Side-chain swaps in a minibinder for a Plasmodium tetraphosphatase

The starting design is a 70-residue, three-helix minibinder that sits against bis(5'-nucleosyl)-tetraphosphatase [asymmetrical] from Plasmodium, mainly through its first helix.

Target sequence: MKINIIKAFGILLCRLKKYNPVTTGDINKFEFLFLKASYADKHWTPPKGLHENNESGLETAVRETLEETGINKDKYKLLNYQKTLKYNVKDKPKETTYYLAMLLNNEENVILSDEHTDYKWIGSHESDTYNLPESLADLLKEAEEFLNKEQL

Starting binder: QFPEQTQLQFFLLFEIAGLSEEEVFKYFAEFAKKKGLTDEEIEKEFANLLKSYEKYKKEMKKLKKKLKNQ

Structure prediction before any mutation:
Amino acid sequence: MKINIIKAFGILLCRLKKYNPVTTGDINKFEFLFLKASYADKHWTPPKGLHENNESGLETAVRETLEETGINKDKYKLLNYQKTLKYNVKDKPKETTYYLAMLLNNEENVILSDEHTDYKWIGSHESDTYNLPESLADLLKEAEEFLNKEQL
Amino acid sequence: QFPEQTQLQFFLLFEIAGLSEEEVFKYFAEFAKKKGLTDEEIEKEFANLLKSYEKYKKEMKKLKKKLKNQ
């Protein structure tokens, strides 16, 4: 009867690829920060987590990004795009809202917490390589469409 | 002096992140200092970046016009 939806919040942090965009073609010229969980299925996701202390979703996303990557909010610009992904974890419904942001210095360092073992900047065409679920793969394509429209 | 891909990084700070010229200069100066440029060289190279940005905007306007005509 009482179904509690687990709600997480994260930043989908993007940057321009440093190498020749012609090599990646028109498929994508942006890449997005993903972290590899140190637990369970060791999935790749953007930085995210559960809210604390009456935080808003965005405040949670900003705090979790700092905790998990060392990247402070003054290192990126929040853009006018967000998406909530809905899925199940062990038969419990979960939602994660991602706020799109653009990294202001492409050479910004990532400093992981013990919750993650690796990080990668992933392009939308690499979704299968990192075994991303369809919802995350679709998110990357939609974020790319938004970014390309904002450039034009 | 800087490669086109590097210049594009800063163009997108104008176009996507919506930063002012002063804000973009801040990040450009930090980048250039790490590459060993002096303050005088940074001012000169930023002026070059702004000239390249005007050319880039003209090229993007042309591309946008072509996409509308498809």

On binder helix 1, L8, L12, L13 and I16 cover a largely nonpolar patch that includes target L16, F30, L79, M102 and L104, while Q5 and Q9 reach target loops. Helix 2 meets target L104 and E107, and helix 3 hydrogen-bonds to target Q151. All structures and effects on binding here are computed, not measured. Each design is made from the current lead, the best so far, and compared with it.

1. Binder Y27, on helix 2, rests against target L104. Does swapping Y to R at position 27 weaken or strengthen the association? Prediction: It weakens it greatly, and the starting design stays the lead. No reliable pose emerges, so contacts cannot explain the loss, but a charged group may be a poor neighbour for leucine.

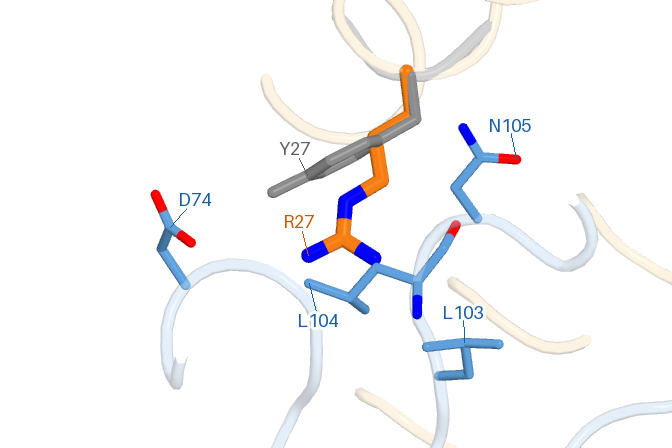
Y to R at position 27, overlaid on the earlier pose, with the old side chain gray, the new one orange and target D74, L103, L104 and N105 blue. The close-ups each come from a single predicted structure, whose polar contacts are dashed; the text follows the consensus of the predictions, so the two can differ.

2. Binder A17, on helix 1, lies against K77 in a target strand. Which direction does binding move with A to R at position 17? Prediction: Steeply downward. The binder cannot be placed with confidence. Arginine plausibly brings too much bulk, along with a positive charge beside the target lysine.

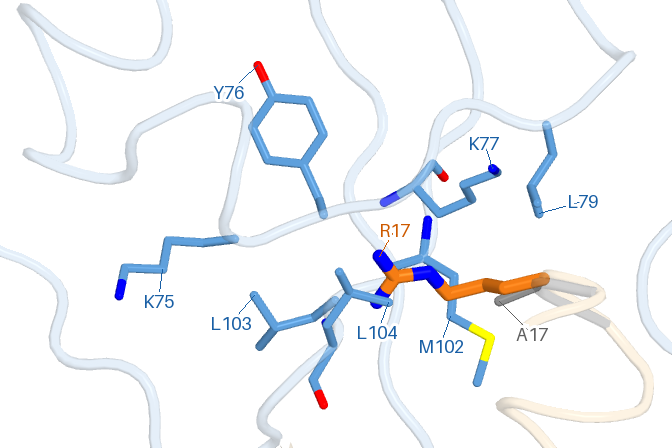
A to R at position 17, overlaid on the earlier pose near target K77, L79, M102 and L104.

3. Binder L13, on helix 1, contacts target L104. Is binding enhanced by L to M at position 13? Prediction: No, it is much diminished. The model finds no dependable pose. Methionine is also nonpolar, so the loss suggests that leucine's branched shape matters here.

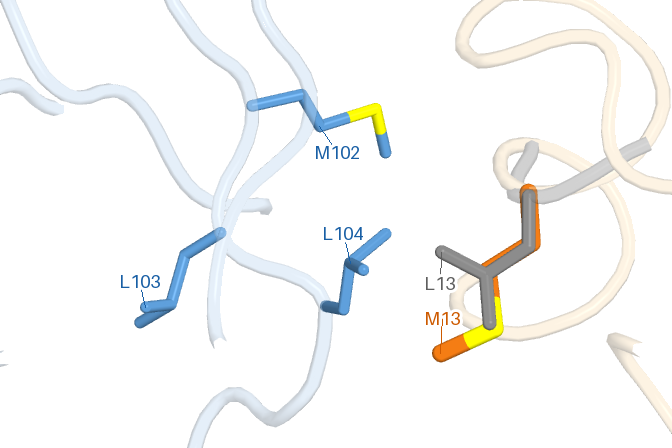
L to M at position 13, with target M102, L103 and L104.

4. Binder I16, on helix 1, nestles among target F30, L79, M102, L147, E150 and Q151. I to V at position 16: keep or toss? Prediction: Toss; binding worsens. The pose becomes uncertain. Valine is one carbon smaller, and this particular lead may have little packing to spare.

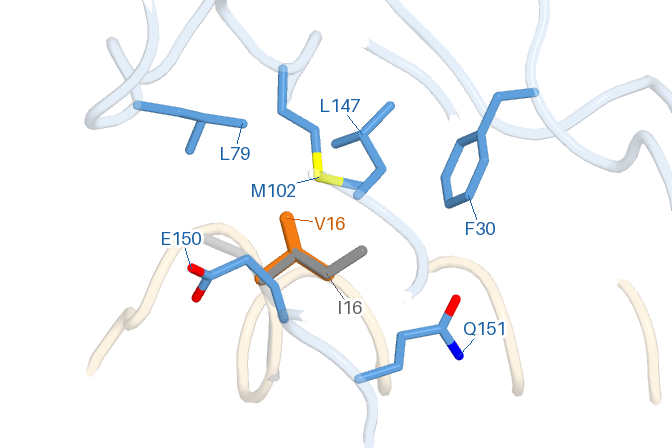
I to V at position 16, among target F30, L79, M102, L147, E150 and Q151.

5. Binder L13 still sits against target L104. Where does L to V at position 13 stand relative to the current lead? Prediction: Far behind. There is no trustworthy pose to inspect. Valine may fall short of the target leucine, and it generally suits helices less well.

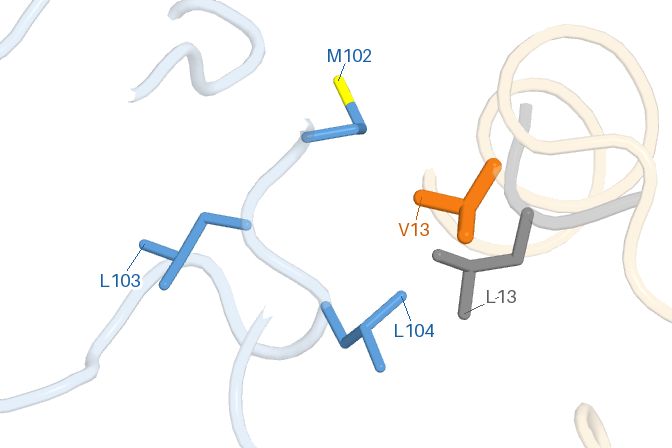
L to V at position 13, with target M102, L103 and L104.

6. Binder Y27 presents a large aromatic side chain to target L104. Does Y to V at position 27 weaken or strengthen the association? Prediction: It strengthens it, and this design becomes the lead. V27 retains the L104 contact. Binder Q9 gains a hydrogen bond to target N106, and binder L12 and L13 now reach target M102. A compact nonpolar residue may let helix 1 settle more snugly.

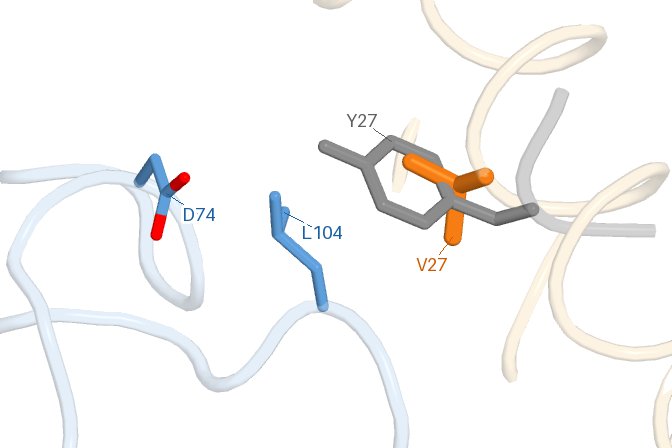
Y to V at position 27, with target D74 and L104.

7. In the current lead, binder K64 on helix 3 lies against the target's last residue, L152, and hydrogen-bonds to its backbone. Which direction does binding move with K to E at position 64? Prediction: Sharply downward. E64 makes no lasting contact with the target. Glutamate cannot donate lysine's hydrogen bond and may be repelled by the negatively charged chain end.

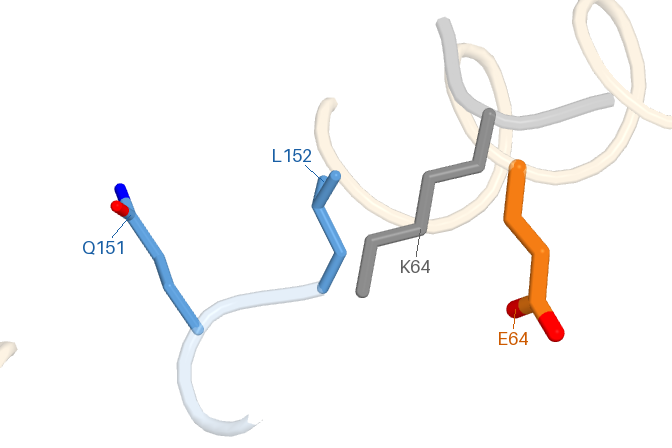
K to E at position 64, with target Q151 and L152.

8. Binder E15, on helix 1, only grazes E150 and Q151 on a target helix. Is binding enhanced by E to S at position 15? Prediction: Yes, and the swap is carried forward. Serine touches the same pair just as lightly, while binder M60 gains contact with target Q151 and binder L63 with target L152. Removing bulk and negative charge near E150 may ease the approach.

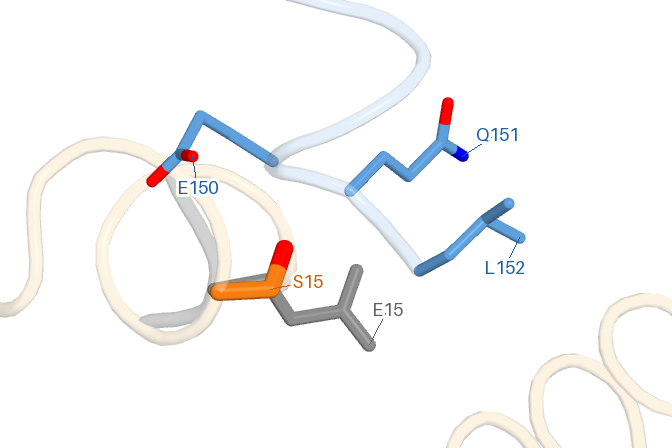
E to S at position 15, with target E150, Q151 and L152.

9. Binder Q5, early in helix 1, touches target L16 and Y19 and hydrogen-bonds to the backbone of target K17. Q to Y at position 5: keep or toss? Prediction: Toss; binding is far worse. No convincing pose is found. In this lead, the ring may forfeit the backbone bond without finding a replacement.

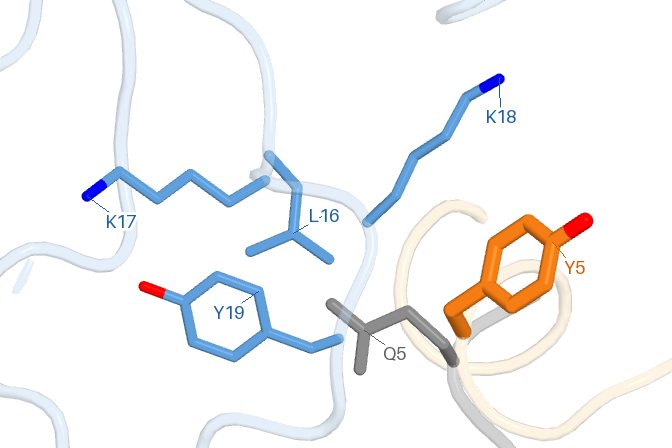
Q to Y at position 5, with target L16, K17, K18 and Y19.

10. Binder Q5 has those same partners, and binder L12 lies against target L16, F30, M102 and Q151. Where does Q to Y at position 5, together with L to N at position 12, stand against the current lead? Prediction: Far behind. The binder's placement is again unresolved. Polar asparagine seems ill suited to a greasy patch, but the tyrosine swap alone already costs heavily, so asparagine's share is unknown.

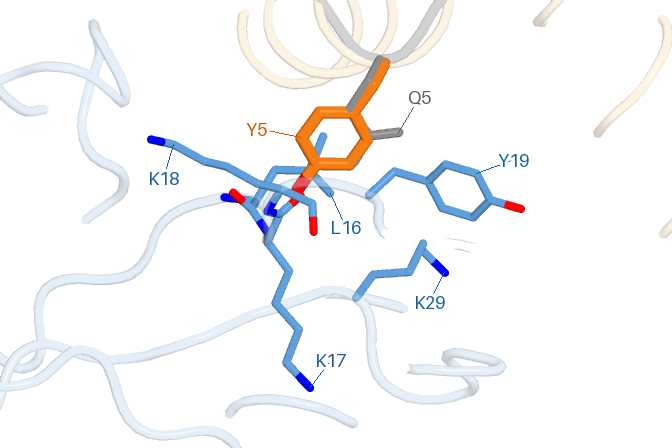
Q to Y at position 5, overlaid on the earlier pose near target L16, K17, K18, Y19 and K29.

11. Binder F31, on helix 2, now just brushes target loop residues N105 and E107. Does F to D at position 31 weaken or strengthen the association? Prediction: It does neither, and the lead is unchanged. D31 has no steady partner, and binder K35 loses its salt bridge to target E107. This edge of the interface appears to contribute little.

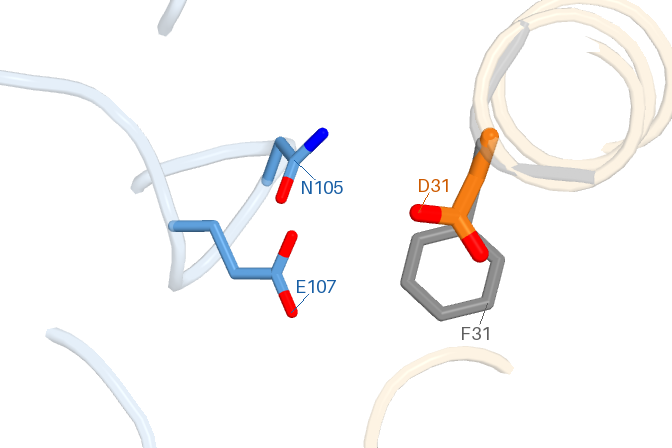
F to D at position 31, with target N105 and E107.

12. Binder A17 meets target K77 with only a methyl group. Which direction does binding move with A to M at position 17? Prediction: A long way downward. M17 touches target K77, M102 and L104, with a backbone hydrogen bond to K77. Binder S15 and M60 gain contact with target Q151 and L152, respectively. However, binder L13 loses target M102 and binder V27 loses target L104, suggesting that methionine displaces more useful packing.

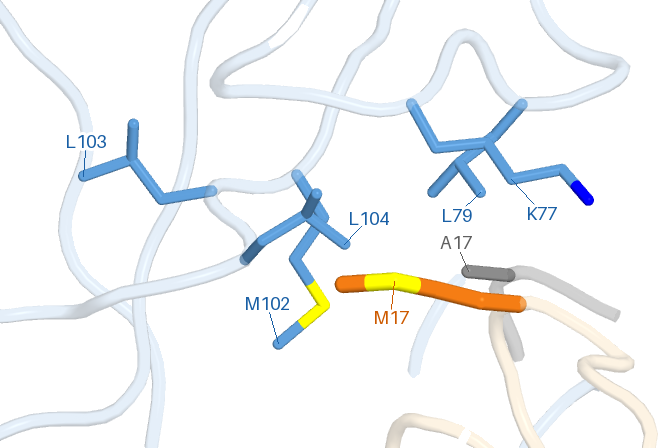
A to M at position 17, with target K77, L79, M102 and L104.

13. Binder S15 skims target E150 and Q151. Is binding enhanced by S to Y at position 15? Prediction: No, it is diminished. Y15 leans on target Q151 and hydrogen-bonds to its backbone. Target L152 gains a backbone hydrogen bond from binder K64 and contact with binder L67. These additions do not explain the decline, though the ring may be awkward to accommodate.

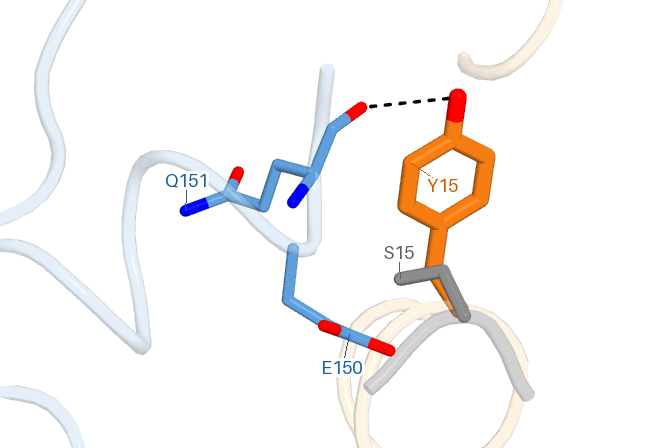
S to Y at position 15, with target E150 and Q151.

14. Binder I16 still contacts target F30, L79, M102, L147, E150 and Q151, now in a lead carrying V27 and S15. I to V at position 16: keep or toss? Prediction: Either; binding is about the same, and the lead retains isoleucine. Valine holds only M102, E150 and Q151, and binder M60 loses target Q151. Compared with design 4, the surrounding interface may be better able to absorb the smaller side chain.

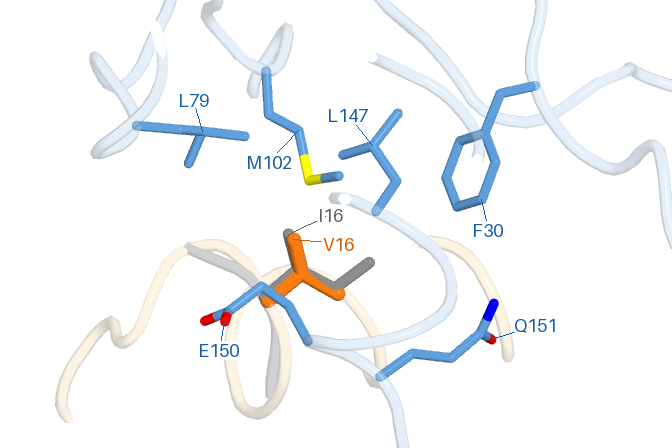
I to V at position 16, among target F30, L79, M102, L147, E150 and Q151.

15. Binder S15 remains at the fringe of target E150 and Q151. Where does S to N at position 15 stand relative to the current lead? Prediction: Level with it, so serine stays. N15 contacts target Q151 and hydrogen-bonds to its backbone, while binder M60 loses touch with that residue. The gain and loss may offset each other.

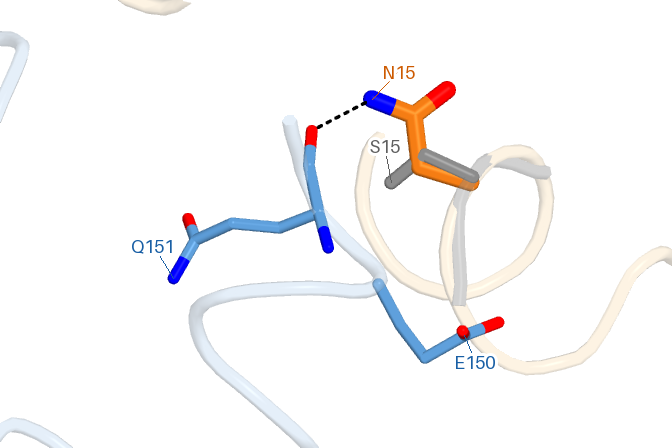
S to N at position 15, with target E150 and Q151.

16. Binder L8, on helix 1, rests on L16 in a target strand. Does L to E at position 8 weaken or strengthen the association? Prediction: It strengthens it, giving a new lead. E8 keeps the L16 contact and forms a salt bridge with target K29. Binder Q9 adds a hydrogen bond to the backbone of target N106, while binder L12 and M60 lose target Q151. Glutamate probably suits this border because its carbon stem can pack while its tip pairs with lysine.

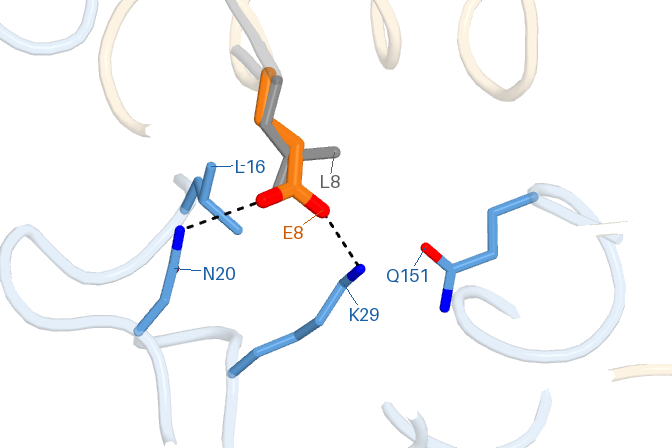
L to E at position 8, with target L16, N20, K29 and Q151.

17. Binder A17 continues to touch target K77. Which direction does binding move with A to L at position 17? Prediction: Downward. Leucine reaches target K77, L79 and M102, but binder L13 loses its contact with M102. As with methionine, a larger residue here seems to compete with its neighbour.

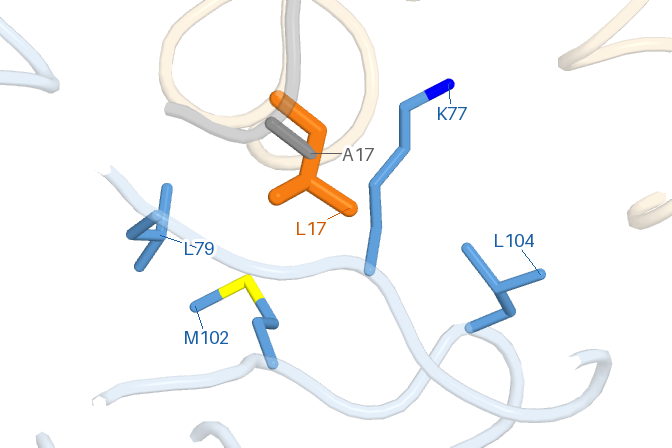
A to L at position 17, with target K77, L79, M102 and L104.

18. Binder Q5 now rests against target K18, while binder G18, in the loop after helix 1, has no stable target contact. Is binding enhanced by Q to Y at position 5 together with G to K at position 18? Prediction: Yes, and both swaps are kept. Y5 lies against target L16, K17, K18 and N106 and hydrogen-bonds to N106. The binder's new lysine lightly touches target E150, perhaps adding some charge attraction. Neither swap can take the credit alone, since this design differs from design 9 at both positions 8 and 18.

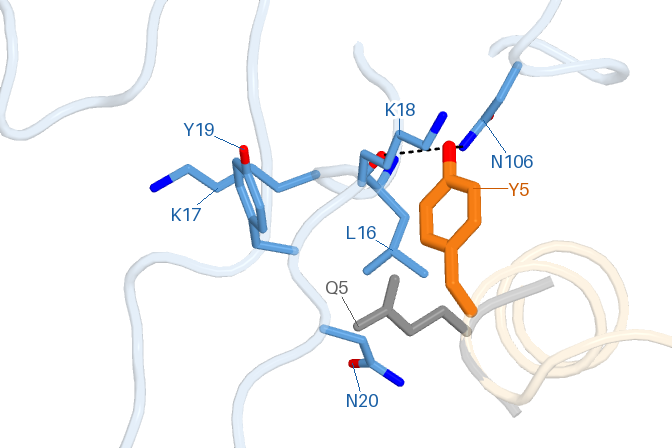
Q to Y at position 5, with target L16, K17, K18, Y19, N20 and N106.

Design 18 is the best overall and is predicted to bind far better than the start. It carries Q to Y at position 5, L to E at 8, E to S at 15, G to K at 18 and Y to V at 27, and its interface is modelled with confidence.

Final binder: QFPEYTQEQFFLLFSIAKLSEEEVFKVFAEFAKKKGLTDEEIEKEFANLLKSYEKYKKEMKKLKKKLKNQ

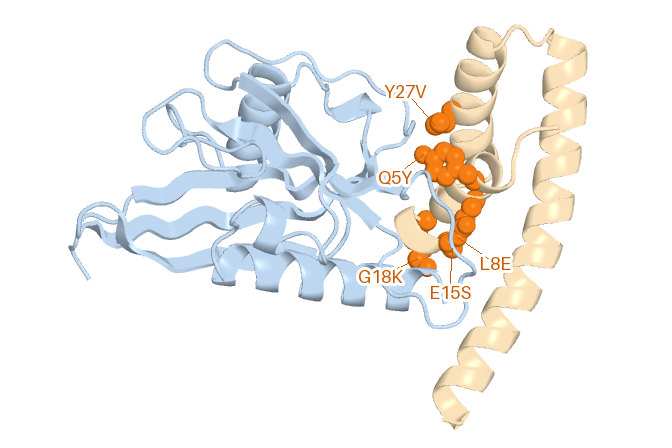
The whole final complex, with the target pale blue, the binder pale orange and the side chains that differ from the start as orange spheres.

For this target, the predictions favor a closely fitted nonpolar centre, with binder L12, L13 and I16 covering the patch around target F30, M102 and L104. Position 13 prefers leucine to methionine or valine. Isoleucine is the safer choice at 16, where tolerance of valine depends on the rest of the binder. Beside them, alanine at 17 and compact, nonpolar valine at 27 fare best.

Around that centre, the predictions favor glutamate at 8 facing target K29, a small neutral residue at 15, and lysine at 64 by target L152. Binder Q9, never swapped, supplies modelled hydrogen bonds to target N106. Tyrosine at 5 is favored only in the design that also has binder E8 and K18, while binder F31 and the K35 salt bridge appear dispensable.

The choices to avoid, by these predictions, are larger residues at 17, arginine at 27, glutamate at 15 or 64, and tyrosine at 15. Extra contacts alone do not ensure stronger predicted binding, especially when they cost a neighbour its place on target M102 or L104.